Client: The target is a bacterial NAD(P)-dependent dehydrogenase of the short-chain alcohol dehydrogenase family: MTKPFTGQVALVTGASSGIGRATAQAFAKGGAKVVVAARRPEQCEETVDLIRSAGGEAIFCKTDVAKPAEVKTMIETTIAGFGALNFLFNNAGVEGTTFTPIEDYAEDDWAQVIAINLTGVFLCTKYAMPHLVRTKGAIVNMASIAGLSGGRMGAAYYASKHGVVGLTKSTAIEYADKGVRVNAVAPAVIKTPMIERADLVGNDEIEQKMLSLHPLGRFGVPEEVANAVTWLCSEQASFVTGHTLPVDGGFLVP

The starting design is a 66-residue minibinder: LTKKQLIDDILDIVGSFISAVDNVESPSAKRFISLARAPSLDEMTNEQLEELLNDLKIAFDAYKKE

Here is the predicted structure of the unmutated complex.
Amino acid sequence: MTKPFTGQVALVTGASSGIGRATAQAFAKGGAKVVVAARRPEQCEETVDLIRSAGGEAIFCKTDVAKPAEVKTMIETTIAGFGALNFLFNNAGVEGTTFTPIEDYAEDDWAQVIAINLTGVFLCTKYAMPHLVRTKGAIVNMASIAGLSGGRMGAAYYASKHGVVGLTKSTAIEYADKGVRVNAVAPAVIKTPMIERADLVGNDEIEQKMLSLHPLGRFGVPEEVANAVTWLCSEQASFVTGHTLPVDGGFLVP
Amino acid sequence: LTKKQLIDDILDIVGSFISAVDNVESPSAKRFISLARAPSLDEMTNEQLEELLNDLKIAFDAYKKE
């Protein structure tokens, strides 16, 4: 099957770079019309240009997922531009403040992480769901290995990603009888081409220690996450709902 | 914190940066990259590891606000 998404519409948040960009491109390569949403126009316009240069169709929508009015406009723009919505990838997210004890974690930093990583997923899902019901579509949420385990990186990030896993389960159950599937992906370390060119980790010890945390002995690349996302949206995943799929090179297994 | 825990934390923040960064030319990203090229972690004292982790945290937090 050379074009599994022909005639269908995908909306990708956080699509300006990295996994979001790669996933927008993967949907377009599969024949979907793609709405690319993020806060920064220039990087999102690059994603649109990459899709169009490969012969695909895409439009950009400037959206802060923490702002309900902007999310509502994003959905309206999708329907006005492409007539339907079949797939939603909730990818927008931030890490927030890191390695800060809970008693010192600023309330404003907490609120910002929750607003983007969790409330933003809720808002996009809320406004997309009536349209996904009409198309019997699918949602994929960006979790993280931090949504399935604990750690010291920062309380708001872990809470937000565990919340995404919970929201995935809840909405999957609620909309199963309406033909909408809802899943999540949980990546570990994913290395972009930009980072590879920059030779970010020139210290062989750090790189070897990081690689050893991944049983496959390497980092993932954005396309590997995009492959999981598009598969979860496809008819080949028709019996998969409510699941958080690790895309982690085995990171969580030991 | 033990030496192992400090090293694990440094690996975690470097991994998070690798996955998050979309502009390696920003001053904060350049600072983070420079810090991540530090000498062998196994040869550092706990005090040096704590300082490195804090410096990485500051650079990453600044990057995320840009």

Where do they meet?

Consultant: All structures and binding outcomes here are computed, not measured. The binder has three helices. The first lies against target F99, R152 and M153 and a largely hydrophobic patch around V189, I195 and M210. The second, with the loop after it, follows the target from A198 to I206. The third rests on the target's E95 to F99 loop.

Client: How do the binder substitutions L11→F and I18→S fare together?

Consultant: The pair ranks lower than the start, which remains the current lead. Both sit in helix 1, where L11 lies against target I206, K209 and M210, and I18 nestles among V189, I195 and their neighbors. The variant has no reliable modelled placement. Serine may leave a hydrophobic patch uncovered, or phenylalanine may crowd its site.

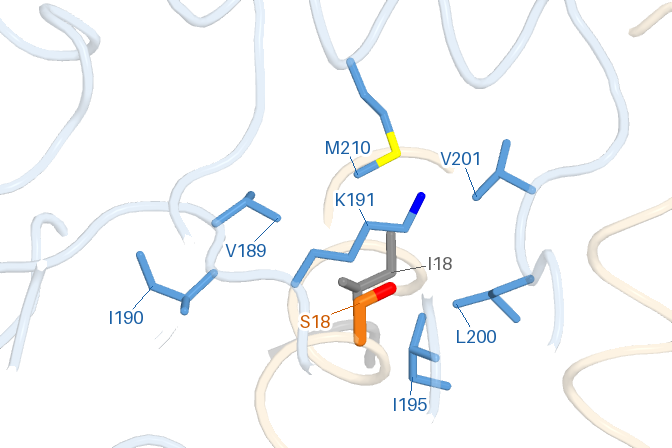
Binder I18→S is shown near target V189, I195 and M210, with the old side chain gray, the new one orange and target residues blue. Throughout, dashed lines are the polar contacts of just the one model drawn; the text goes by what most predictions agree on, which may be fewer bonds.

Client: What about R37→K in helix 2?

Consultant: It ranks about the same, so the current lead keeps R37. That arginine hydrogen-bonds to the backbone of target A198 and D199, whereas lysine only grazes the loop. Those bonds seem dispensable, at least when a long, positive side chain remains.

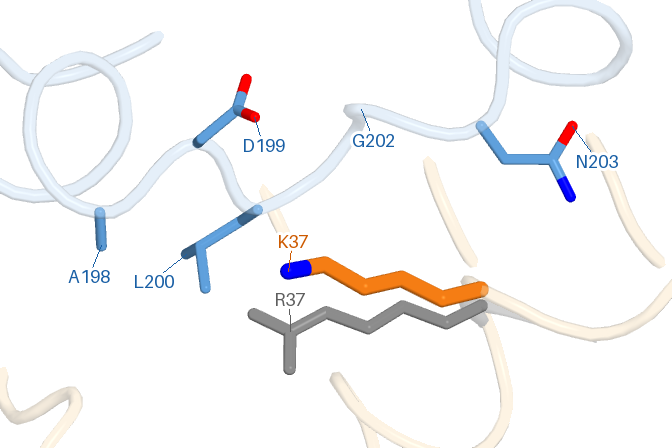
Binder R37→K is shown beside target A198, D199, L200 and N203.

Client: And a round combining D9→P, I13→V, F17→V and S40→E?

Consultant: The calculation disfavors it, and nothing is kept. In helix 1, binder D9 forms a salt bridge with target R152, I13 touches target F99, and F17 touches target L200. The binder's loop residue S40 hydrogen-bonds to target E205. The new contacts are uncertain, but proline could disturb the helix, the valines offer less surface, and glutamate could repel E205.

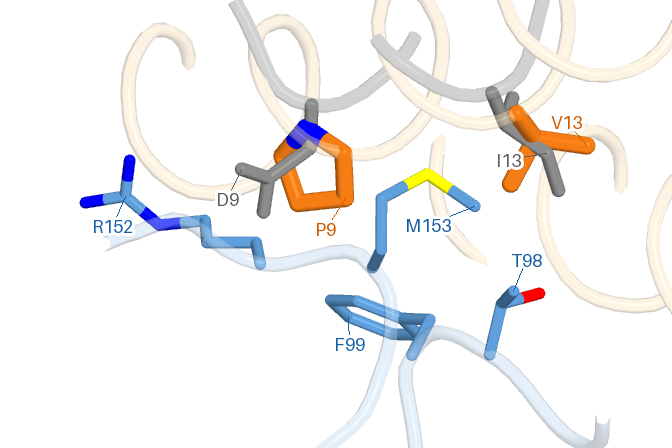
Binder D9→P and I13→V appear with target T98, F99, R152 and M153.

Client: What happens with L11→W, V21→L, D22→N and D61→Y?

Consultant: That variant ranks far lower and is dropped. In the current lead, L11 sits against the target helix bearing M210, and D61 in helix 3 skims the target loop around T97. After helix 1, binder V21 touches target I195, while D22 bonds to target S17 and pairs with R40. No dependable arrangement emerges for the variant, so crowding by tryptophan and loss of the charge pair are only possible causes.

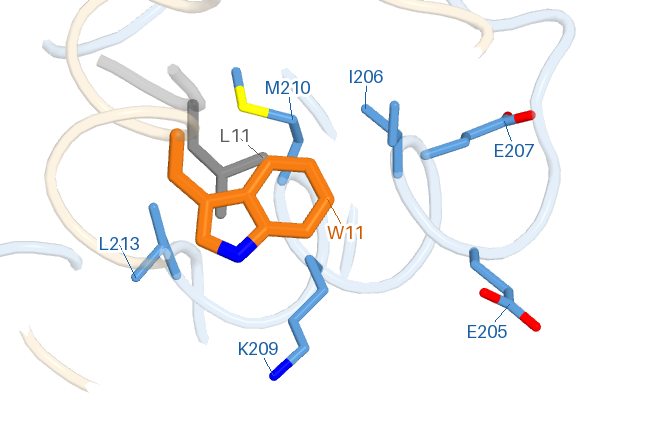
Binder L11→W is drawn with target I206, K209, M210 and L213.

Client: How about A36→V with K64→Q?

Consultant: Together they are predicted to boost binding greatly, and this becomes the current lead. In helix 2, A36 hardly reaches the target, while V36 makes a backbone hydrogen bond to target N203. In helix 3, K64 bonds to the backbone of target G96; Q64 bonds to the backbone of both E95 and G96 and rests against them. An amide can donate and accept hydrogen bonds, which may suit an exposed loop, though neither substitution can be credited alone.

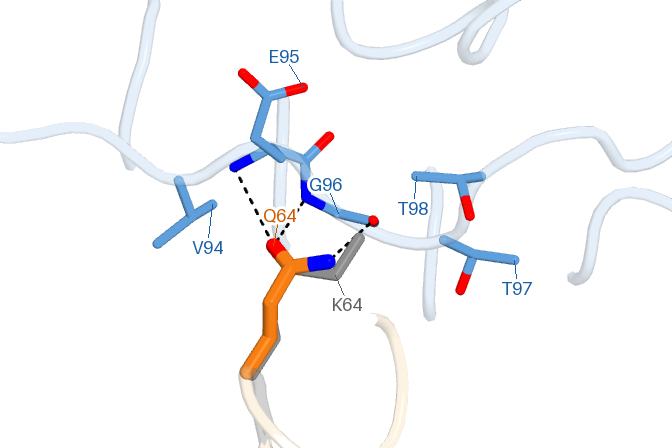
Binder K64→Q is shown along the target loop from V94 to T98.

Client: From there, what do D22→H and Q64→Y do?

Consultant: They rank lower, so D22 and Q64 stay. Histidine leans on target R40 but lacks the aspartate's hydrogen bond to target S17. Tyrosine touches target V94 and G96 and bonds to Q112, giving up glutamine's bonds to the target backbone. The new contacts apparently do not repay the polar ones lost.

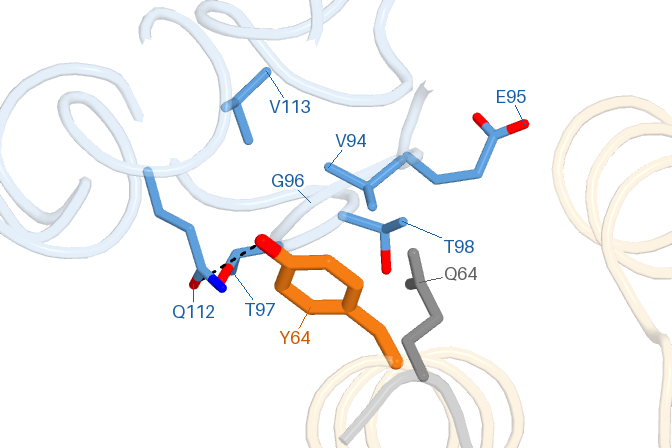
Binder Q64→Y appears near target V94, E95, G96 and Q112.

Client: And D12→P by itself?

Consultant: It is predicted to diminish binding sharply and is not kept. Either residue touches target M153, but binder L1 and Q5 lose contact with target R152, and binder I13 with M153. Proline lacks the backbone NH that a helix uses for hydrogen bonding, so it probably distorts helix 1 and shifts its neighbors.

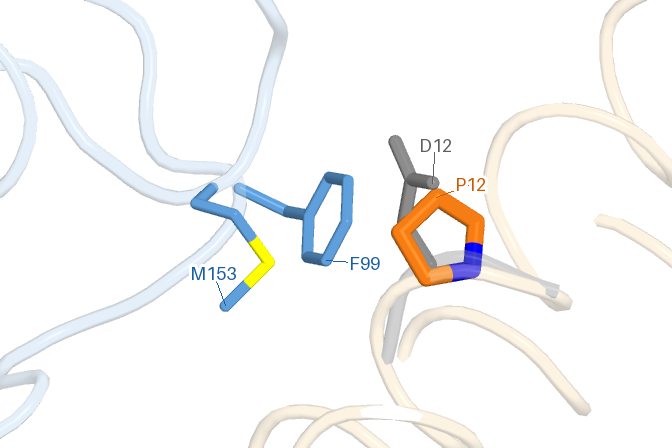
Binder D12→P is shown with target F99 and M153.

Client: What of P39→E and L41→Y, in the loop after helix 2?

Consultant: The pair is disfavored, leaving the current lead in place. Tyrosine keeps leucine's contacts with target E205 and I206, with no new partner for its extra bulk. The backbone of binder P39 bonds to target N203, which glutamate merely brushes. That loss, or added negative charge near E205, may be responsible.

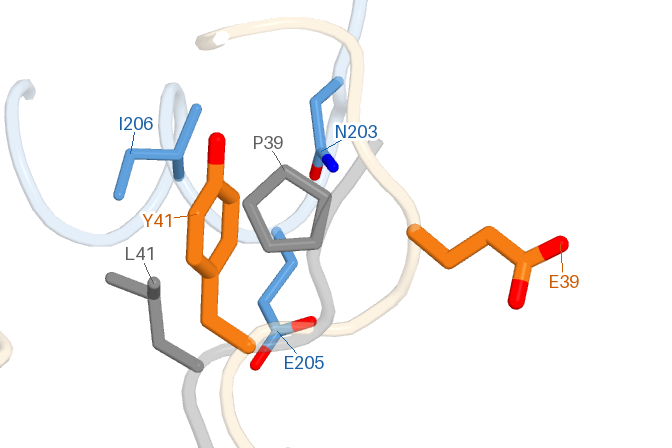
Binder L41→Y and P39→E are drawn beside target N203, E205 and I206.

Client: Suppose helix 1 takes Q5→R, I7→W, G15→T and I18→W?

Consultant: The result ranks far lower and is set aside. Binder W7 and T15 make fuller contact than their predecessors, around target K209 and V189 respectively, and W18 occupies the isoleucine's patch. However, R5 puts a positive charge beside target R152, binder S19 loses its bond to the backbone of target I190, and binder V21 leaves target I195. Repulsion and crowding plausibly outweigh the added surface.

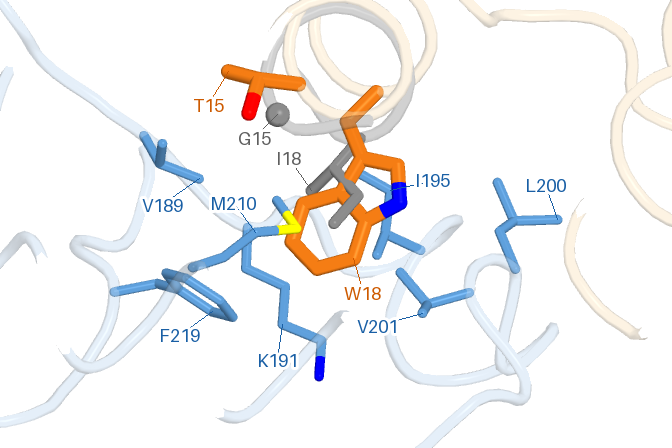
Binder I18→W and G15→T appear among target V189, I195, M210 and F219.

Client: What does S16→H do in the same helix?

Consultant: The calculation favors it, and it joins the current lead. Serine scarcely reaches target E95 and M153, while histidine lies against both and also Y157. Its ring likely fills unused space, with a flat face for methionine and tyrosine and polar nitrogens suited to glutamate. As a lone substitution, it earns the credit.

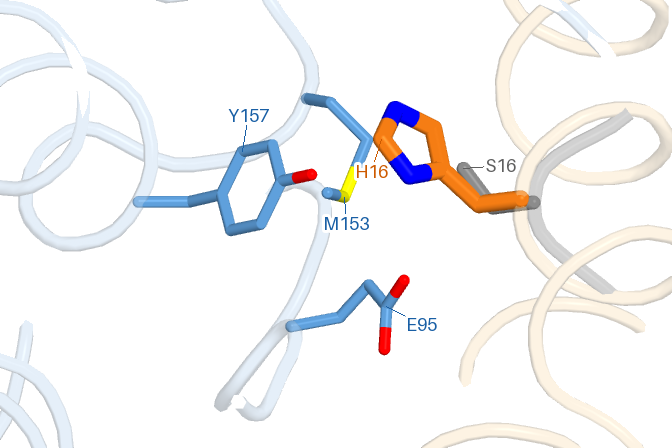
Binder S16→H is shown with target E95, M153 and Y157.

Client: How does a round of L11→Q, G15→M, N23→V and Q64→H compare?

Consultant: It is strongly disfavored, and none of it carries forward. Binder M15 gains contact with target V189 and M210, but Q11 loses leucine's contact with M210. Loop position 23 stays peripheral. Binder H64 lacks glutamine's bonds to the target backbone, and H16 parts from target Y157. A polar residue at 11 and the missing bonds at 64 are both reasonable suspects.

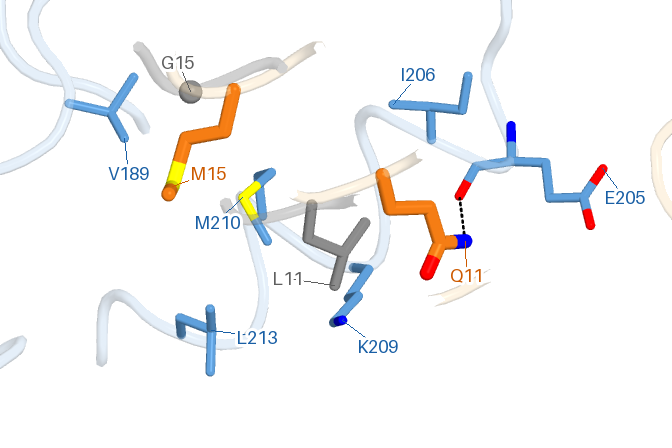
Binder L11→Q and G15→M are drawn near target V189, I206, K209 and M210.

Client: And K3→R, S19→N, R31→E and P39→A?

Consultant: This set ranks higher and becomes the current lead. In helix 1, S19 bonds to the backbone of target I190, and the longer asparagine reaches the backbone of A188 too. Binder A39 makes a backbone bond to target N203, which P39 lacks in the preceding lead. Binder positions 3 and 31 have no lasting target contact before or after. The added bonds may explain the gain, but no substitution is isolated.

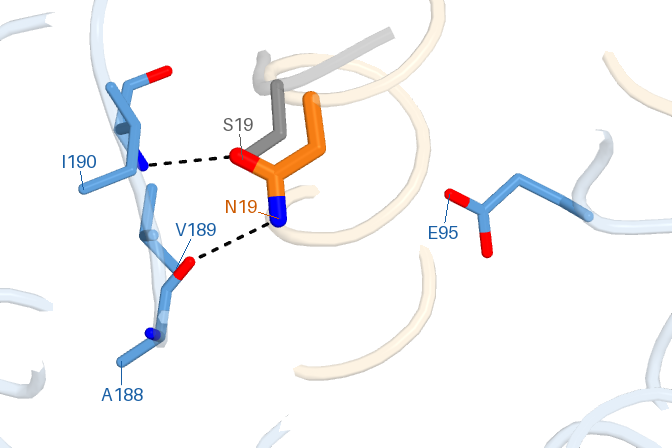
Binder S19→N appears beside target E95, A188, V189 and I190.

Client: What comes of D22→E, N23→R, R37→V and S40→A?

Consultant: Predicted binding diminishes greatly, so the current lead stands. There, binder D22 pairs with target R40 and binder R37 bonds to the backbone of target A198 and D199, while N23 and S40 make only glancing contact. The variant cannot be placed with confidence. Arginine at 23 might repel target R40, and valine at 37 lacks the reach and charge that arginine and lysine share.

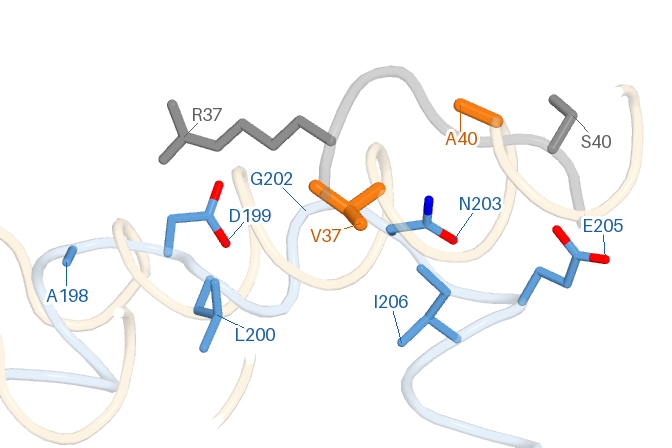
Binder R37→V and S40→A are laid onto the earlier design's pose, near target A198, D199 and E205.

Client: What about D22→I, D42→L, F60→N and K65→N?

Consultant: They rank far lower and are discarded. The substitutions remove the charges behind the salt bridges from binder D22 to target R40 and from binder D42 to target K209. In helix 3, they also remove the F60 ring that covers target E95 and T98, while K65 only skirts target D109. Any of these losses could matter, but there is no trustworthy model of the new interface.

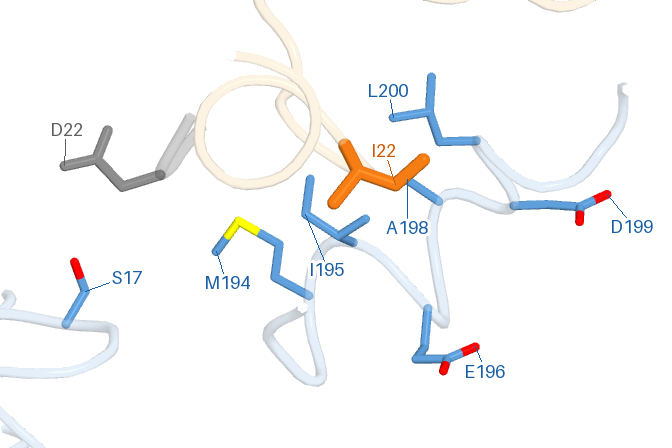
Binder D22→I is laid onto the earlier design's pose, with target S17, M194 and I195.

Client: And D9→L with N19→W?

Consultant: The calculation heavily disfavors the pair, and the current lead is unchanged. Leucine still touches target F99 and R152 but cannot form aspartate's salt bridge. Tryptophan meets target E95 and M142 instead of bonding to the backbone of A188 and I190, and binder K57 loses its bonds to target T98 and T100. Hydrophobic contact seems a poor replacement for these polar links.

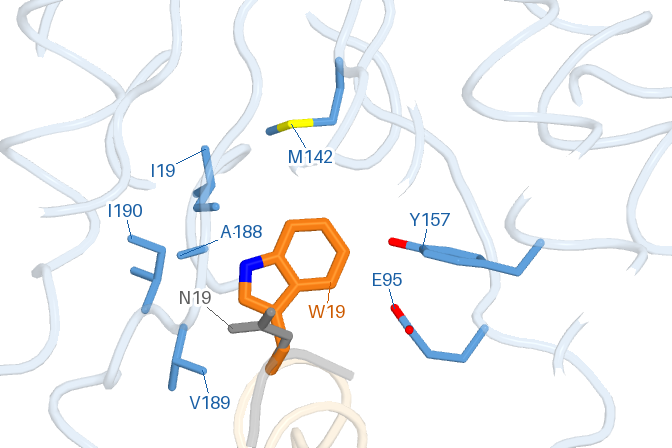
Binder N19→W is shown among target E95, M142, A188 and I190.

Client: Which design comes out best overall?

Consultant: The one carrying K3→R, S16→H, S19→N, R31→E, A36→V, P39→A and K64→Q. It ranks far higher than the start, and its interface is confidently predicted. Its sequence is: LTRKQLIDDILDIVGHFINAVDNVESPSAKEFISLVRAASLDEMTNEQLEELLNDLKIAFDAYQKE

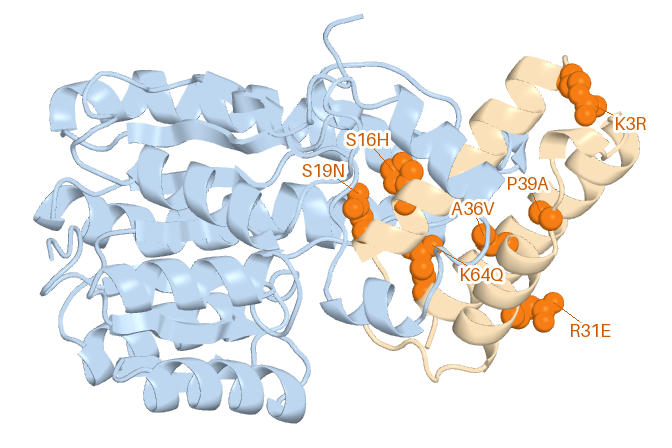
The whole final complex shows the target in pale blue and the binder in pale orange, with side chains that differ from the start as orange spheres.

Client: So what does this target want from a binder?

Consultant: The predictions favor an unbroken first helix with medium-sized hydrophobic side chains, L11 and I18, against the target's V189, I195 and M210 region. Histidine at binder position 16, beside target E95, M153 and Y157, has the most direct support. The other preferences mostly rest on grouped substitutions.

They include amides at binder 19 and 64 to bond with target backbone, and V36 and A39 beside target N203. The favored designs also retain aromatic F60, a long positive residue at 37, and aspartates at 9, 22 and 42, facing target R152, R40 and K209 respectively. The predictions argue against proline within helix 1, large aromatics or polar residues at 11 and 18, and trading hydrogen bonds or salt bridges for bulk.